Side-chain substitutions in a nanobody directed at a DUF1330 domain protein

The site on this target, a DUF1330 domain-containing protein from Rhodobacterales, poses a problem of mixed chemistry. Its helices and strands expose leucine, methionine and tyrosine side chains close to arginines and acidic residues, so a binder must cover apolar surface without leaving charged groups buried and unpaired. All structures and binding effects described here come from computation, and none is an experimental measurement.

Target sequence: MAVTVLALTTLHPGGDAALQTYLDVVGPLMESAGARLVSRHAVARVLAGDGPARYVSLVSYPSEAAVREVFESPAYLALSSVKAAAFSHYEVSLLDRMV

Starting nanobody (VHH): QVQLQESGGGLVQAGGSLRLSCAASGSLSDFIIFDWDRQAPGKQRELVATITKGGRTNYADSVKGRFTISRDNAKNTVYLQMNSLKPEDTAVYYCNALKDPTPWGPMVYWGQGTQVTVSS

This is the structural model for those sequences.
Amino acid sequence: MAVTVLALTTLHPGGDAALQTYLDVVGPLMESAGARLVSRHAVARVLAGDGPARYVSLVSYPSEAAVREVFESPAYLALSSVKAAAFSHYEVSLLDRMV
Amino acid sequence: QVQLQESGGGLVQAGGSLRLSCAASGSLSDFIIFDWDRQAPGKQRELVATITKGGRTNYADSVKGRFTISRDNAKNTVYLQMNSLKPEDTAVYYCNALKDPTPWGPMVYWGQGTQVTVSS
Repeated sequence: MAVTVLALTTLHPGGDAALQTYLDVVGPLMESAGARLVSRHAVARVLAGDGPARYVSLVSYPSEAAVREVFESPAYLALSSVKAAAFSHYEVSLLDRMV
Repeated sequence: QVQLQESGGGLVQAGGSLRLSCAASGSLSDFIIFDWDRQAPGKQRELVATITKGGRTNYADSVKGRFTISRDNAKNTVYLQMNSLKPEDTAVYYCNALKDPTPWGPMVYWGQGTQVTVSS
């Protein structure tokens, strides 16, 4: 059963090189796991609350096991300093489909 | 390589105006969204203004009515006109631009930032 991952991201000013490093590692991992971008949105305006990140991305994976292949991989786990340099806000969540 | 260069910052008295420029090394049509962000010392970065490729604009409530974002495709430049400046507007202002999104994350480019200081 396909599952959906939500990514909420905001990028650091001047973090372009770190972002490229992150994408160079994560892109092949996601491709190998069968991930498929469903949609990406920029938050145009916060209507209520503290506001989320600047970008909202929904990514489909073929299974929860495929998600773990990416987010529990040694290559992904080694990215903590790269992520801190690239993103000022970074949240990734596995979603349950309600309907 | 995409390069963004901000200019137009400086010291200005409260109530004054500045126009920031963000010059892009490539065509503005290659980008989907341009943002102006700001960051004051000790504060989180704030999205100030955004303009899409289609021309839609949005502003933070704190600057609405005082700031105007615009673009000039012929000059490959995005502007932030800042009027009625307040000391609270003091910050480093950054432009950034989103190029066509990749399947694995947005490809976003940042300028180096330009300081705006508003004295009372």

Residues are numbered sequentially along each chain, not by an antibody scheme. In the starting model, the binder's CDR3 loop lies across helix and strand residues of the target, while CDR1, CDR2 and the framework supply further contacts. A script chooses the substitutions, and each candidate is built on and compared with the incumbent, the best design up to that point. Substitutions always refer to the binder.

(1) The first candidate carries L98->K in CDR3, where the leucine rests against target Y55. The model output indicates impaired binding, and the starting design remains the incumbent. The variant has no dependable bound structure. A plausible reason is that lysine replaces an apolar contact with a positive charge, in a region that already holds target R54.

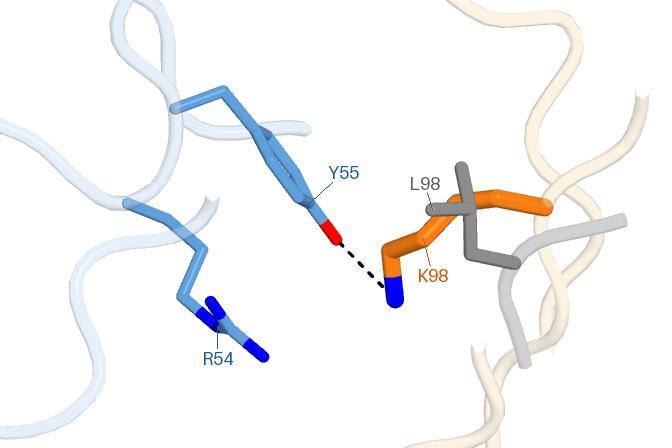
L98->K is shown with target R54 and Y55, with the old side chain in gray, the new one in orange and target residues in blue, as in all close-ups. Here and below, any dashes link polar atoms that lie close in one sampled model; only those that persist from model to model count as bonds in the text.

(2) I33->L/V108->T combines a CDR1 position that only grazes target A42 and R54 with a CDR3 valine that packs against target L11 and Y55. Predicted affinity goes up, and this candidate becomes the incumbent. Binder L33 adds a faint contact with target Y55, T108 keeps the valine's partners, and binder P101 now lies against target R40. Threonine has nearly the branched shape of valine, which probably explains the preserved packing. The gain cannot be assigned to either substitution alone.

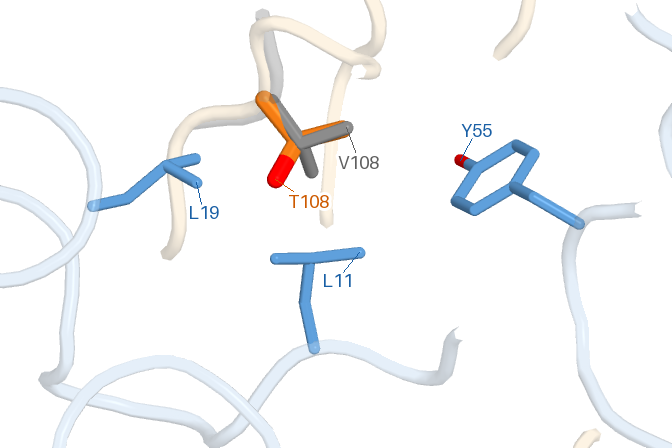
V108->T is shown with target L11, L19 and Y55.

(3) T50->W replaces a CDR2 threonine that hydrogen-bonds to target R54. Evaluated against the target, the variant shows a computed loss in affinity and is dropped. The tryptophan packs against target A44, and the threonine's hydrogen bond is gone. Elsewhere, binder D37 forms a salt bridge with target R54 and binder W104 reaches target V26. These additions apparently do not compensate, which suggests that a small polar side chain suits this spot beside the arginine better than a bulky ring.

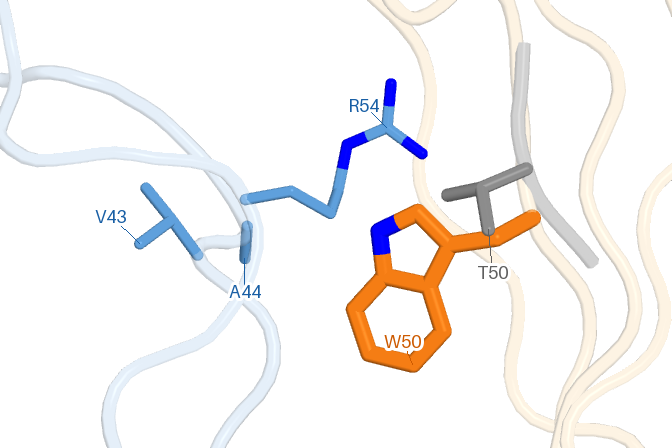
T50->W is shown with target V43, A44 and R54.

(4) P103->E alters a CDR3 proline in light contact with target L37 and R40. Given this substitution, the binder is expected to bind less well, so the incumbent stands. The glutamate merely brushes target R40, forms no salt bridge with it and loses touch with L37. An opposite charge nearby is thus no assurance of an ion pair, and the loop may also miss the backbone restraint that proline provides.

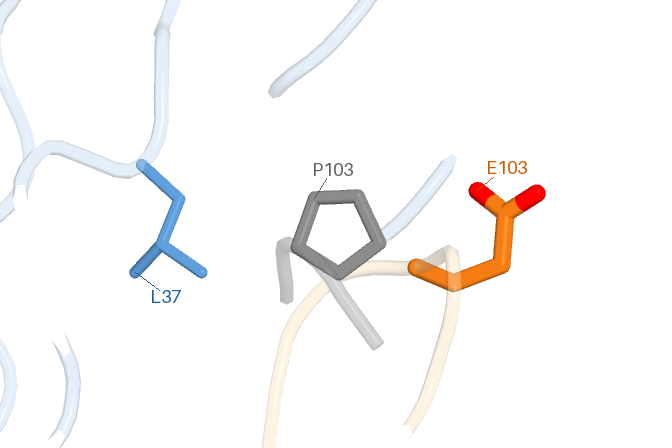
P103->E is shown with target L37.

(5) L98->M/W104->F changes two CDR3 residues: the leucine on target Y55, and a tryptophan spread over target G27, M30, E31 and A35. The variant is predicted to perform worse than the incumbent and is not kept. Methionine still meets target Y55, while phenylalanine covers the same helical patch but falls short of A35. Target R40 gains packing and a salt bridge from binder D100 and a backbone hydrogen bond from binder P103. It loses its contact with binder P101, and binder N58 leaves target A44. The smaller ring or the more flexible methionine could be responsible, and this pairing does not separate them.

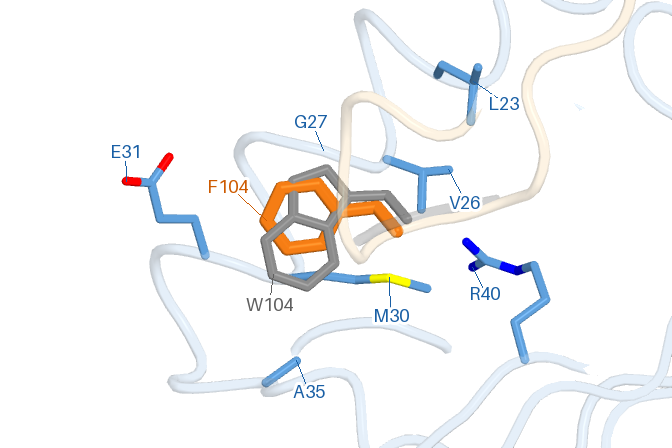
W104->F is shown with target L23, V26, G27, M30, E31, A35 and R40.

(6) N58->F exchanges a CDR2 asparagine that sits against target A44. The variant is modelled as better able to bind and becomes the incumbent, with I33->L/V108->T carried forward. Phenylalanine packs against the same alanine. The methyl side chain of alanine offers an amide no hydrogen bond, so an apolar ring is probably the better match and costs less to remove from water.

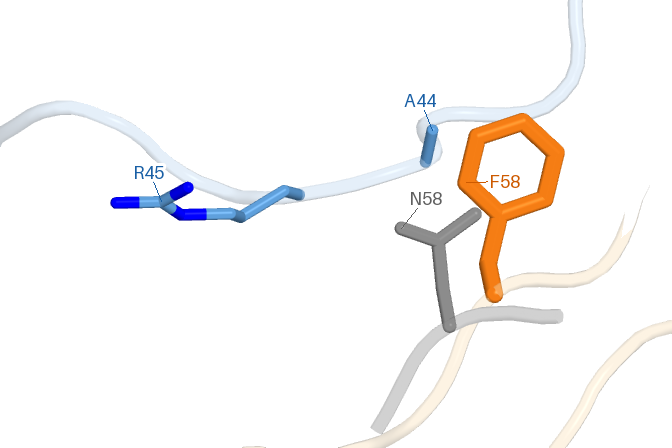
N58->F is shown with target A44 and R45.

(7) P106->G removes the CDR3 proline ring that contacts target R40 and Y55. The model reports severely impaired binding, leaving the incumbent in place. No reliable complex emerges. Glycine has no side chain to fill this space and gives the backbone much more freedom, so packing and loop shape are likely to suffer together.

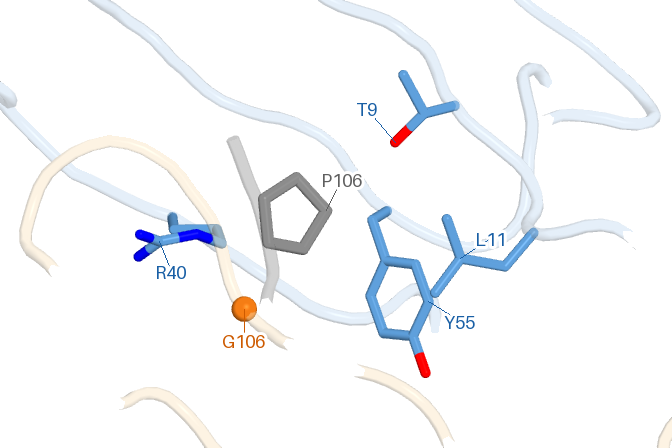
P106->G is shown with target T9, L11, R40 and Y55.

(8) D100->I affects a CDR3 aspartate that has no persistent contact with the target in the incumbent. Predicted affinity is sharply down, and the candidate is discarded. The model cannot settle on a placement for the binder, and the incumbent's contacts do not explain why. The aspartate may support the loop's conformation or offset the charge of target R40, with which it pairs in candidate 5. Isoleucine could do neither in the same way.

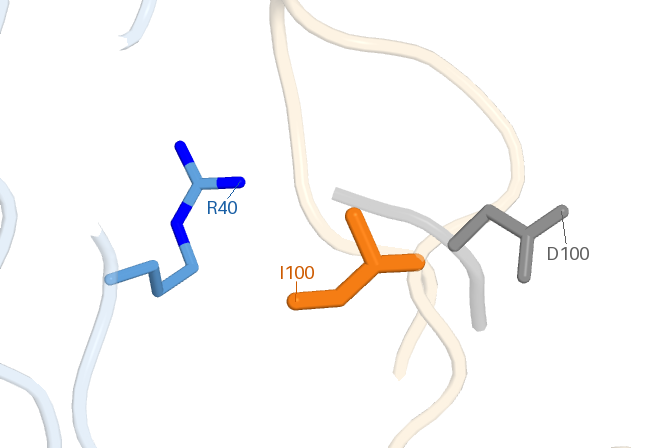
D100->I is shown with target R40.

(9) F58->S/M107->S puts serine in place of the CDR2 phenylalanine on target A44 and the CDR3 methionine on target L23. The computed result is a large loss in affinity, and neither substitution is retained. The bound arrangement becomes uncertain. Both changes trade a sizeable apolar side chain for a short polar one opposite an apolar partner, so either could account for the loss on this evidence.

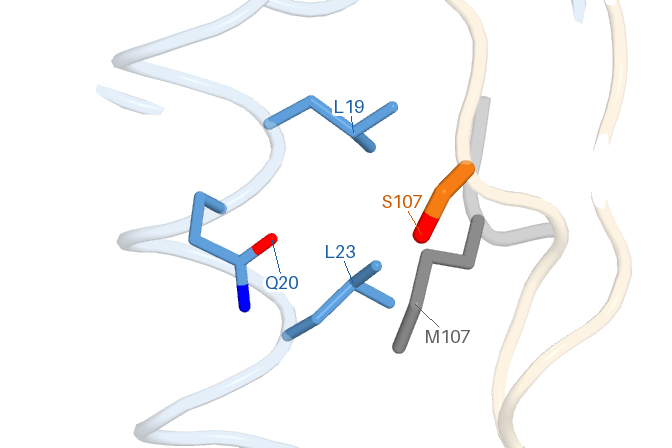
M107->S is shown with target L19, Q20 and L23.

(10) Y109->F deletes only the hydroxyl of a CDR3 tyrosine that makes a marginal contact with target D16. With this substitution, the binder is expected to bind far worse, and the incumbent is unchanged. Phenylalanine keeps the marginal contact, but two framework interactions disappear: binder Y94 with target P13, and binder W110 with target L11. The local contacts do not account for so large an effect. The hydroxyl may help position the base of CDR3 and the adjoining framework.

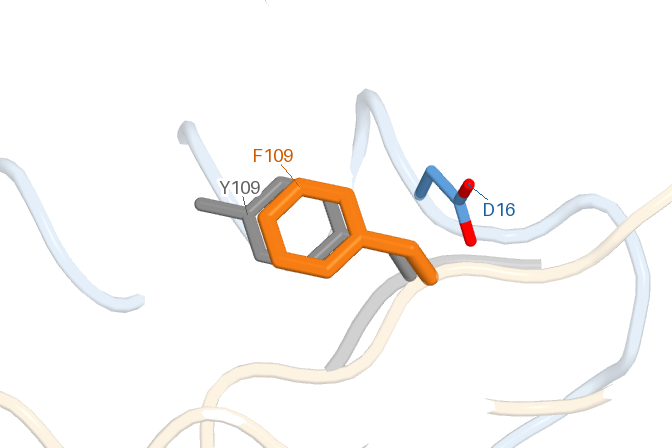
Y109->F is shown with target D16.

(11) G105->S/Y109->K involves two CDR3 residues at the fringe of the interface, the glycine just reaching target L23 and R40 and the tyrosine just reaching target D16. The variant is predicted to perform far below the incumbent and is set aside. It yields no trustworthy complex, and hence no evidence that lysine pairs with target D16. Losing the tyrosine could be sufficient, given candidate 10. Serine might also crowd the turn, but its effect is not isolated.

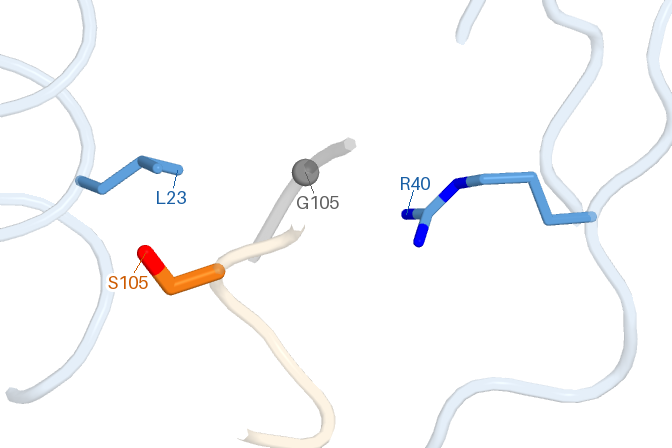
G105->S is shown with target L23 and R40, with the variant laid onto the earlier design's pose.

(12) M107->S now appears alone, replacing the methionine that lies against target L23 while binder F58 stays in place. The variant is modelled as much less able to bind and is not adopted. Again there is no well-defined bound structure. Serine is probably too short and polar to cover the leucine on this helix. This substitution is enough to produce a loss like that of candidate 9, which leaves the effect of F58->S unknown.

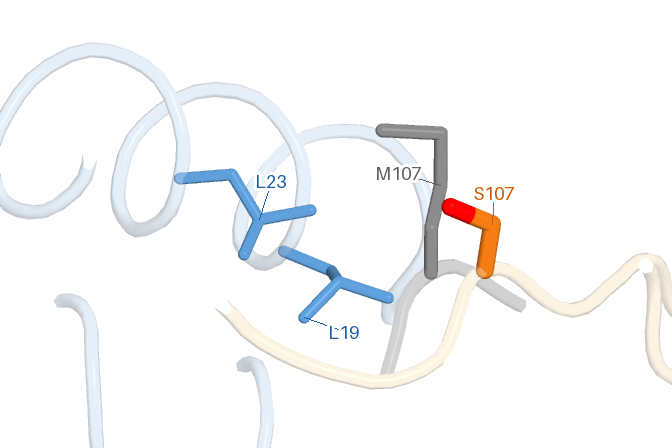
M107->S is shown with target L19 and L23.

(13) D35->T replaces the CDR1 aspartate that forms a salt bridge with target R54. The model output is heavily impaired binding, and the incumbent holds. The binder's position on the target is left unresolved. Threonine can hydrogen-bond but is neutral, so the likely cost is an arginine at the interface deprived of its counter-charge.

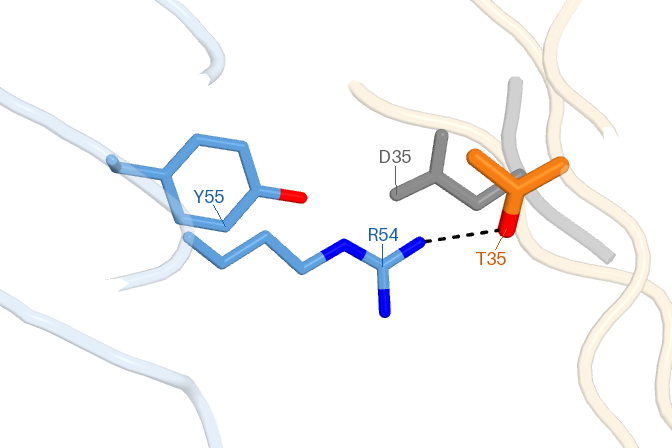
D35->T is shown with target R54 and Y55.

(14) N96->T changes an asparagine at the start of CDR3 that only skims target Y55. Computed affinity falls steeply, and the substitution is not carried forward. No credible docking geometry results, which the loss of such a slight contact does not explain. The amide may serve a structural role within the binder that branched threonine cannot fill.

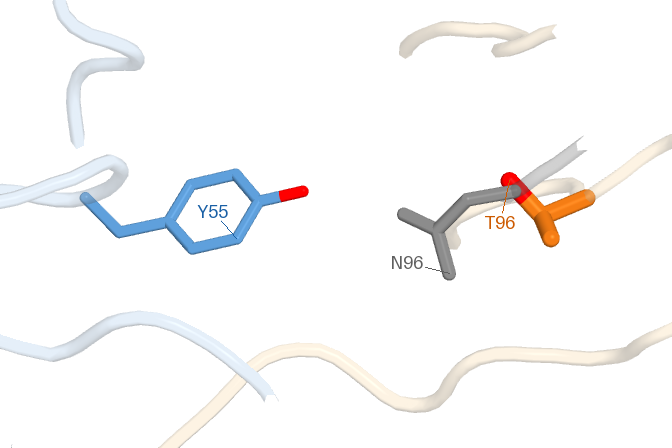
N96->T is shown with target Y55.

(15) G54->D/P101->L pairs a CDR2 glycine that makes no lasting target contact with a CDR3 proline that, in the current incumbent, rests on target L37. The variant shows a large predicted gain in affinity and becomes the incumbent. Binder D54 also makes no lasting contact, whereas L101 packs against target R40. Leucine may cover the hydrocarbon part of that arginine well, and the added negative charge may complement an arginine-rich surface from a distance. Neither is tested alone, so the gain belongs to the pair.

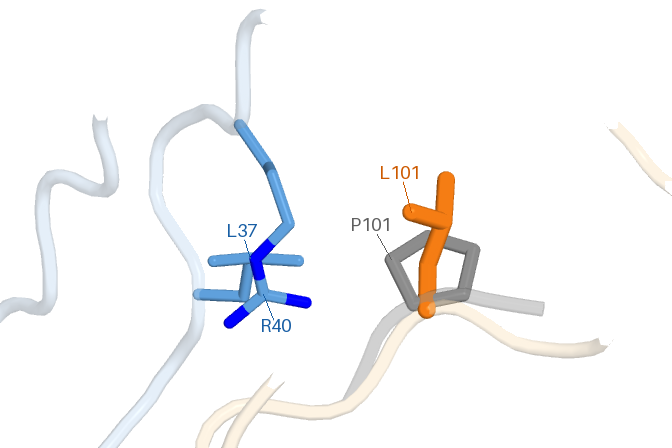
P101->L is shown with target L37 and R40.

(16) P106->L/M107->S alters adjacent CDR3 residues, the proline against target R40 and Y55 and the methionine against target L23. Given both, the binder is expected to bind much more weakly, and the incumbent is retained. Leucine preserves the proline's partners, but serine leaves target L23 and only grazes L19. In the framework, binder R45 loses its hydrogen bonds to the target L11 backbone and to target S88, and binder Y94 parts from target P13. The result agrees with the earlier M107->S variants, so it does not establish whether leucine is tolerated at position 106.

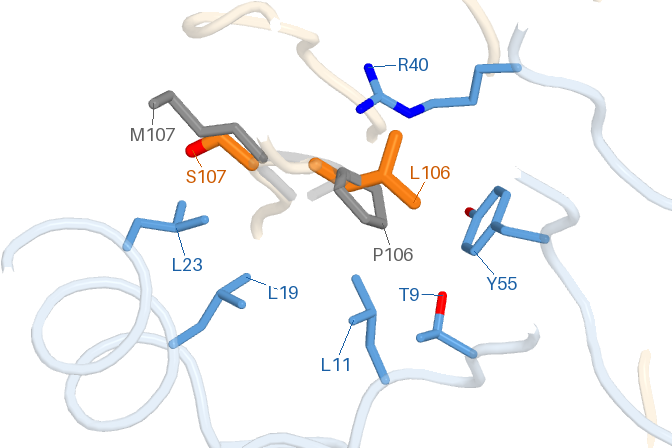
P106->L/M107->S is shown with target T9, L11, L19, L23, R40 and Y55.

The best design overall is candidate 15, which carries I33->L/G54->D/N58->F/P101->L/V108->T. It is predicted to bind far better than the starting design, and its interface is modelled with confidence.

Final sequence: QVQLQESGGGLVQAGGSLRLSCAASGSLSDFILFDWDRQAPGKQRELVATITKDGRTFYADSVKGRFTISRDNAKNTVYLQMNSLKPEDTAVYYCNALKDLTPWGPMTYWGQGTQVTVSS

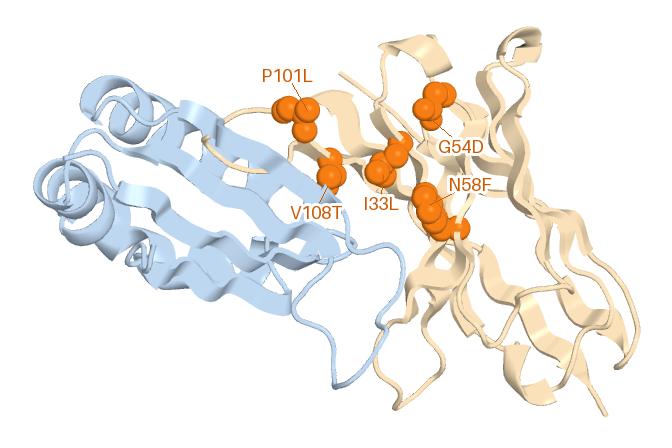
The whole final complex is shown with the target in pale blue, the binder in pale orange and the side chains that differ from the start as orange spheres.

For this target, the predictions favor apolar coverage by CDR3. Binder M107 and W104 cover the helix around target L23, with the tryptophan extending across V26, G27, M30 and E31. Binder L98 and P106 lie on target Y55, L101 and P106 meet target R40, and a small branched residue at binder position 108 fits against target L11. In CDR2, phenylalanine at position 58 is preferred to asparagine opposite target A44.

The favored polar arrangement gives target R54 an acidic partner at binder position 35 and a small hydrogen-bonding one at position 50. Framework residues R45, Y94 and W110, none of them varied here, hold the target segment from L11 to D16. The predictions argue against lysine at binder position 98, glutamate at 103, tryptophan at 50, glycine at 106, serine at 107 and loss of the charge at 35. They also favor keeping binder N96, D100 and Y109, where substitution is computed to be very costly despite little direct contact with the target.